The target is an SRPBCC family protein from Nocardia, with this sequence: MSSEDPGSIRDTPEYKKIQTDERFLSWLRMQDAAMDIEFTVFDVPELSGHMYTREGLVIAENEILTRYANLREMFSEQNYKTGMRFVYYIGETFRRAIEGKWVALPPDPPQRPGPKSMVEVEFQSSFYDPQHMIGLALGRRTGTEISWIFDRAIKRHAKWVADGRPARNY

The starting binder is a nanobody (VHH): QLQLVESGGGLVQAGGSMRLSCAASRNIDDYVVGWHRQAPGKQRELVAKIYKDYIDYADSVKGRFTISRDNTKNTVYLQMNSLKVEDTAVYYCAAASERDRELYWGQGTQVTVSS

Residues are numbered sequentially along each chain, not by an antibody scheme. All structures and binding effects described here are computed, and none has been measured.

The site is a helical surface where the target's hydrophobic A33, A34, I37, V41 and F42 lie among the acidic D36, E38 and D43. The nanobody covers the hydrophobic part with V32 from CDR1, Y51 from CDR2, E98 and L103 from CDR3, and the framework's H36 and W105. Its K49 hydrogen-bonds to the backbone of target D36, and its E102 forms a salt bridge with target K81. Each step modifies the current lead, the best design so far.

The first swap, E98R in CDR3, is predicted to be strongly deleterious. The glutamate rests against target F42, whereas the arginine variant cannot be placed reliably on the target. A positive charge might seem suited to an acidic site, but the longer, oppositely charged side chain may disturb the loop.

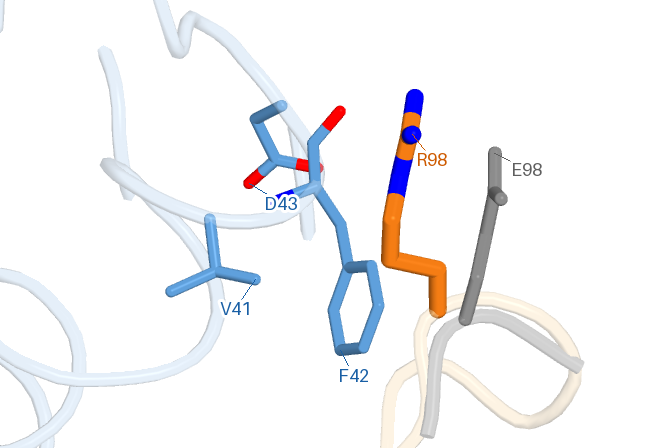
E98R overlaid on the starting pose near target V41, F42 and D43, with the old side chain gray, the new one orange and target residues blue. Each close-up shows one of several predicted models, with close polar atoms joined by dashes; the discussion ignores those that don't recur across predictions.

Putting three aromatics into CDR3 with S97F, E102Y and L103Y brings a large predicted loss. In the lead, S97 grazes target F42, E102 pairs with target K81, and L103 lies across target A33, A34, I37 and E38. No dependable arrangement emerges for the variant. Lost charge pairing and added bulk are both plausible causes.

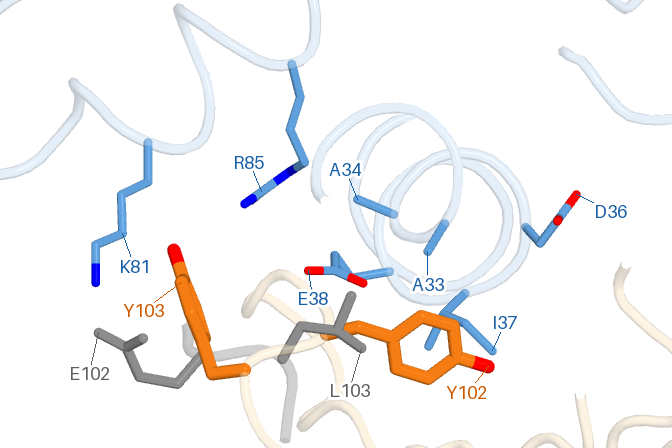
L103Y and E102Y overlaid on the starting pose, with target A33, A34, I37, E38 and K81.

S97G alone ranks far higher and becomes the current lead. Like the serine, the glycine hardly meets the target, so the interest lies in its surroundings. Binder R101 gains a salt bridge with target E38, binder V32 reaches the same glutamate, and binder K49 settles against target I37, although binder L103 loses target A34 and E38. Glycine allows backbone shapes that other residues resist, and in this sequence it may help CDR3 bring R101 into position.

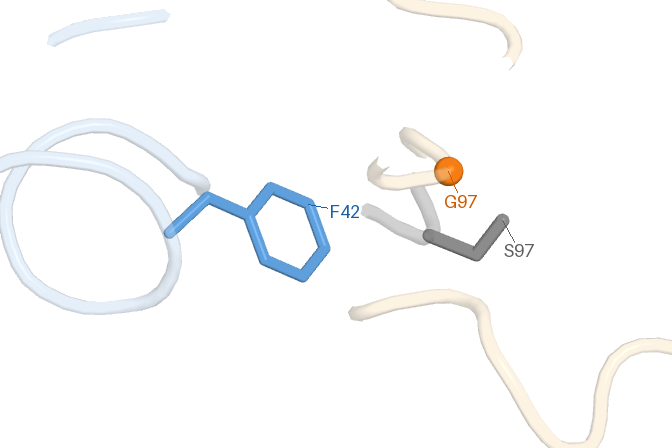
S97G beside target F42.

With G97L, E98D and D100E, the modelled interaction gets weaker. L97 only brushes target F42, and binder position 100 stays marginal to target K81. The shorter D98 keeps its contact with F42 but puts a negative charge near target D43. That repulsion, or a less flexible loop, could explain the decline.

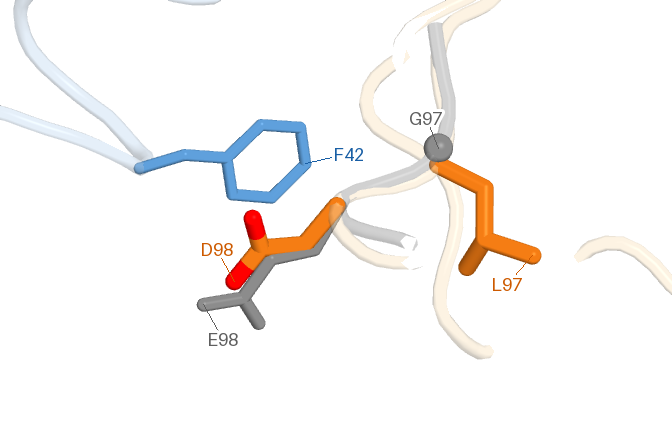
E98D and G97L next to target F42.

The next step combines Y51F, R101N and E102D, and it is expected to hurt badly. The lead's R101 forms salt bridges with target E38 and D43, leans on K81 and hydrogen-bonds to T82. A short, neutral asparagine is unlikely to do all that. However, the variant has no trustworthy pose, so we cannot exclude effects from shortening binder E102 or removing the hydroxyl of Y51, which sits on target V41 and F42.

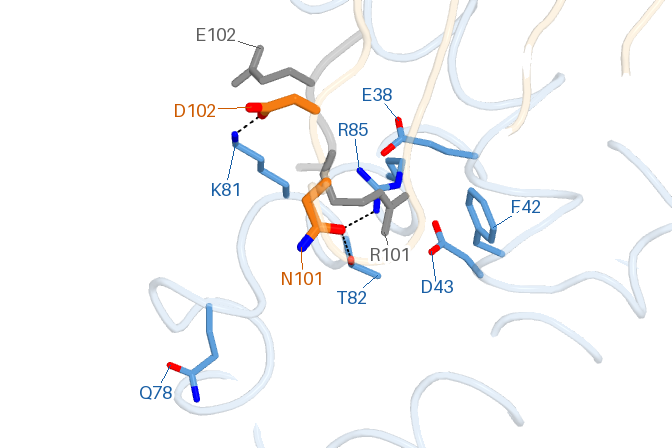
R101N and E102D among target E38, D43, K81, T82 and R85.

V32Y, R101K and L103W together rank far lower, and the model cannot settle how this variant sits. Lysine keeps the charge of R101 but lacks the flat guanidinium group that can engage several partners at once. Meanwhile, large rings replace V32, which touches target I37, E38 and F42, and L103, which touches target M30 and A33. Crowding may add to the loss of polar contacts.

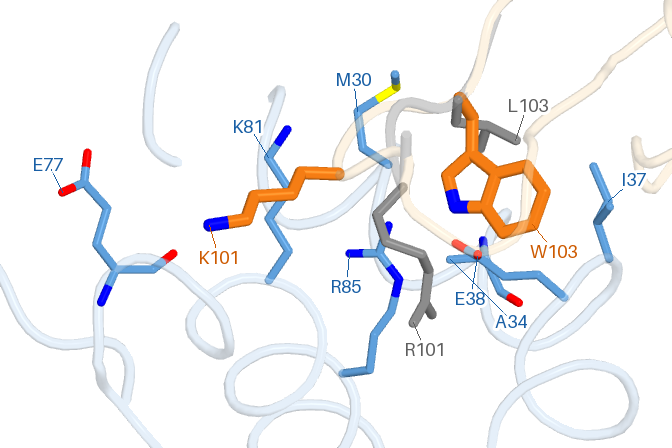
R101K and L103W superimposed on the lead's pose, near target M30, I37, E38, K81 and R85.

A large predicted loss also follows K49N, G97N and E98N. In the lead, K49 reaches from CDR2 across target I37 to hydrogen-bond with the D36 backbone and T40. Asparagine may be too short for this, while the other swaps alter the loop beside target F42. With the variant's placement uncertain, these remain inferences.

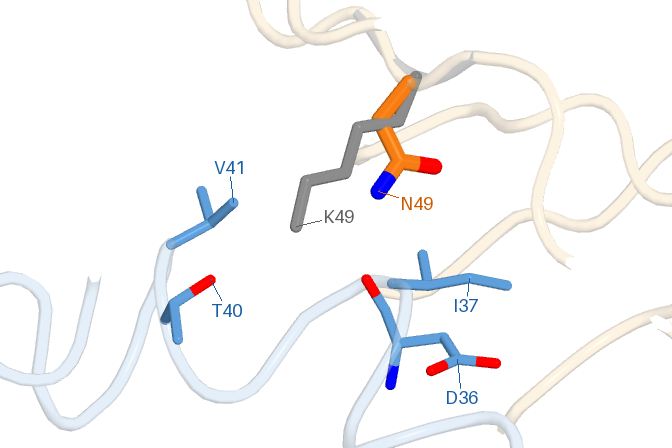
K49N superimposed on the lead's pose, with target D36, I37, T40 and V41.

Y51A, Y54I and L103Y make the modelled interaction much weaker. Y103 actually adds contacts, including hydrogen bonds to target E38 and the A34 backbone, and I54 still meets target V41 as the tyrosine did. But A51 gives up the ring that covered target V41 and F42, binder V32 loses target E38, and binder R101 loses its hydrogen bond to target T82. New hydrogen bonds do not guarantee a better design, and here the losses elsewhere seem to outweigh them.

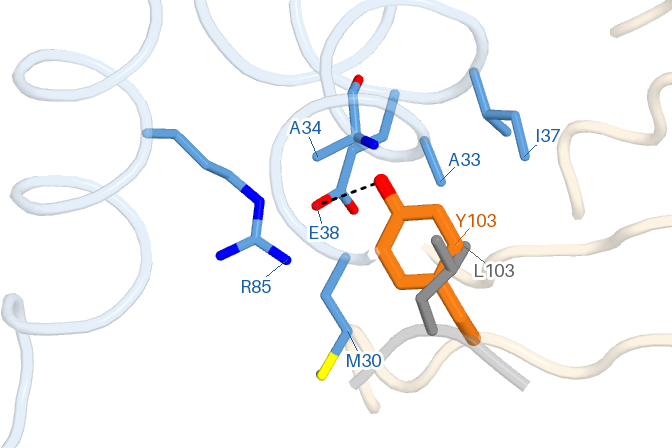
L103Y against target A33, A34, I37 and E38.

The combination A96S, R99E and L103I is predicted to be beneficial, and all three swaps join G97 in the current lead. S96 keeps the alanine's contact with target E38 and adds a hydrogen bond, a good use of a small hydroxyl beside a carboxylate. I103 lies on target A33, A34 and I37, where leucine met M30 and A33, and binder R101 now also touches target F42. Binder position 99 has no lasting contact before or after. The hydrogen bond and repacking are likely contributors, though no swap is tested alone.

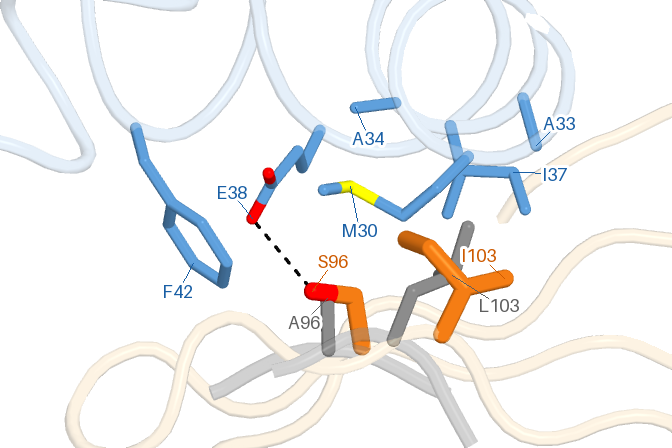
L103I and A96S with target M30, A33, A34, I37 and E38.

Against this new lead, V32R, K49W and A94V rank far lower and yield no reliable complex. V32 nestles among target I37, E38, V41 and F42, a largely hydrophobic spot that probably has little room for arginine. Tryptophan is also unlikely to reproduce the hydrogen bonds of K49, and A94V adds bulk at the edge of target I37.

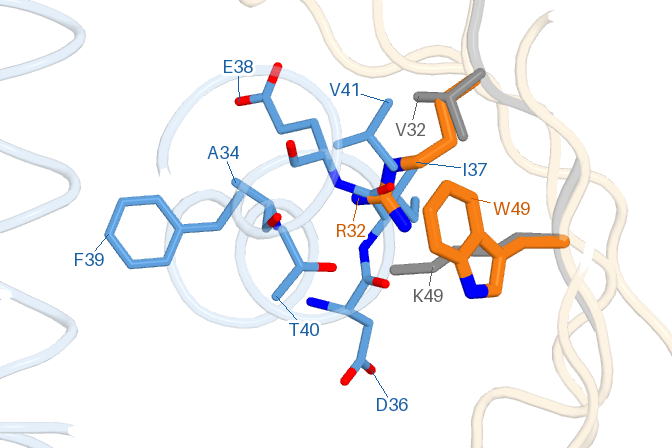
V32R and K49W laid over the lead's pose, near target D36, I37, E38, T40 and V41.

E98D, R101Q and E102D are expected to hurt severely. Both acids keep their charge but lose reach, one beside target F42 and the other beside target K81. Glutamine can donate hydrogen bonds, but it cannot replace the salt bridges from R101 to target E38 and D43. The variant's position is unresolved, so damage to this charged network is only a likely explanation.

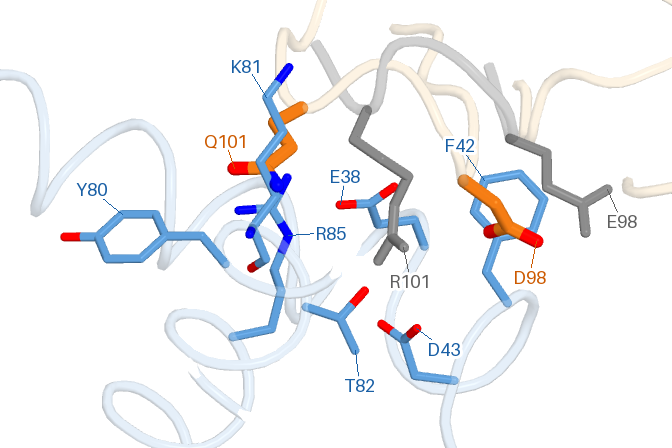
R101Q and E98D laid over the lead's pose, with target E38, F42, D43, K81 and T82.

S96T, D100I and E102D produce a large predicted loss, again without a credible pose. Threonine retains a hydroxyl but adds a methyl where S96 meets target E38. D100 hydrogen-bonds to target K81 through its own backbone, which a branched isoleucine might shift, and D102 may fall short of that lysine. Every variant carrying E102D has fared poorly, but always alongside other swaps.

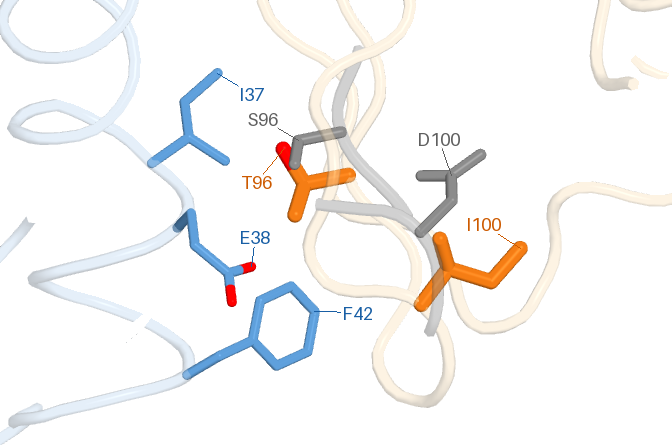
S96T and D100I, shown with target I37, E38 and F42.

A step with A94Y, E98W and I103L is predicted to be strongly deleterious. Leucine served at binder position 103 in earlier leads, so suspicion falls mainly on the aromatics. A94 only skims target I37 and E98 rests on target F42, but a hydrophobic neighbor does not imply space for a ring. The variant cannot be positioned well enough to confirm a clash.

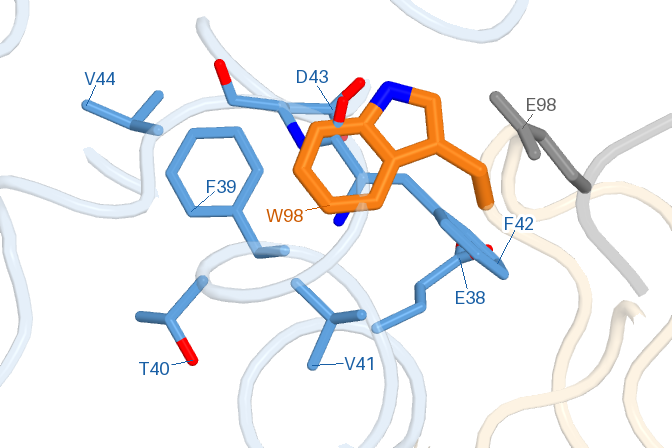
E98W overlaid on the lead's pose, beside target residues E38 through V44.

On its own, K49V ranks lower. Valine loses the hydrogen bonds to the target's D36 backbone and T40, and it scarcely reaches I37. This suggests that lysine offers two useful things, a polar tip and a hydrocarbon stem long enough to lie on the helix.

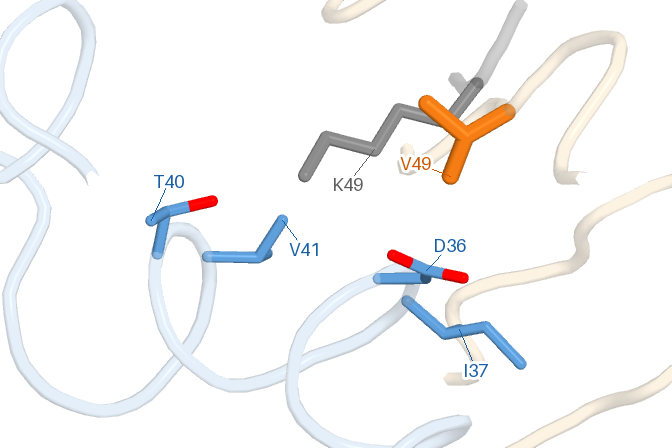
K49V facing target D36, I37, T40 and V41.

D30K, K49I and G97S together are predicted to be neutral, so the current lead stays. In CDR1, K30 loses the aspartate's faint contact with target F42. I49 lacks the lysine's hydrogen bonds but, unlike valine, stays against target I37, hinting that this packing matters. S97 grazes F42 just as glycine does. The contacts do not explain why serine is tolerated here when replacing it earlier mattered so much; the accompanying swaps or the revised CDR3 may compensate.

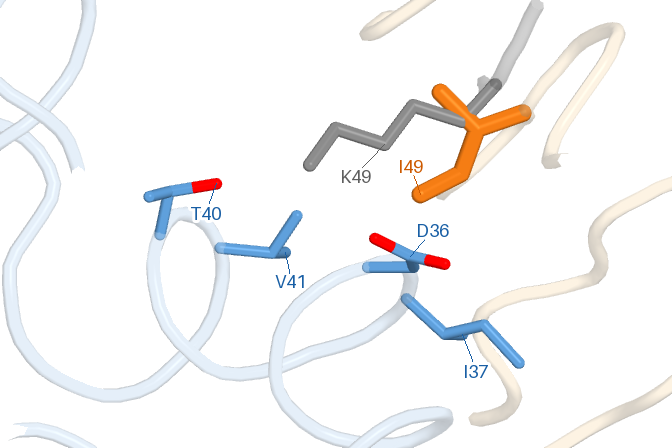
K49I facing target D36, I37, T40 and V41.

The best design overall carries A96S, S97G, R99E and L103I. It ranks far higher than the start and has a confidently predicted interface. Its sequence is: QLQLVESGGGLVQAGGSMRLSCAASRNIDDYVVGWHRQAPGKQRELVAKIYKDYIDYADSVKGRFTISRDNTKNTVYLQMNSLKVEDTAVYYCAASGEEDREIYWGQGTQVTVSS

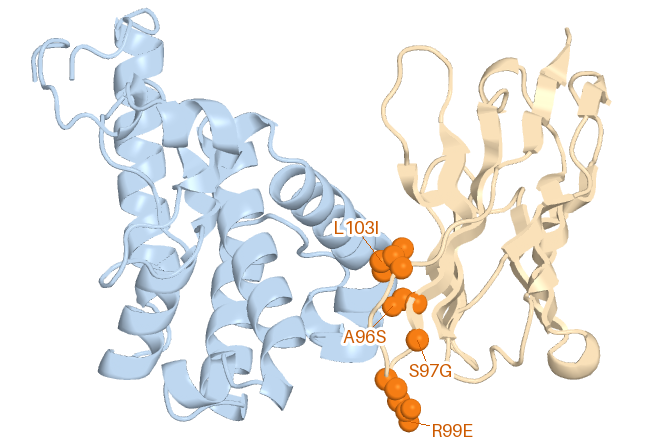
The final complex, with the target pale blue, the binder pale orange and side chains that differ from the start as orange spheres.

For this target, the predictions favor a snug cover over the hydrophobic helix face. On the binder, that means a compact valine at 32 against target I37, V41 and F42, an aromatic at 51 over V41 and F42, and an aliphatic residue such as isoleucine at 103 beside A33, A34 and I37. Binder position 49 does best with enough length to reach target I37, and lysine adds hydrogen bonds there.

In CDR3, the predictions favor arginine at 101 to bridge target E38 and D43, a small residue such as serine at 96 beside target E38, and glutamates at 98 and 102 for target F42 and K81, respectively. Glycine at 97 gives the clearest predicted gain, although serine is tolerated in one combination. The models disfavor arginine at 98 and valine at 49. With less certainty about the individual swaps, they also disfavor replacing R101, shortening those glutamates, removing the ring at 51, and putting bulky side chains at 32, 94 or 97 or aromatics at 103.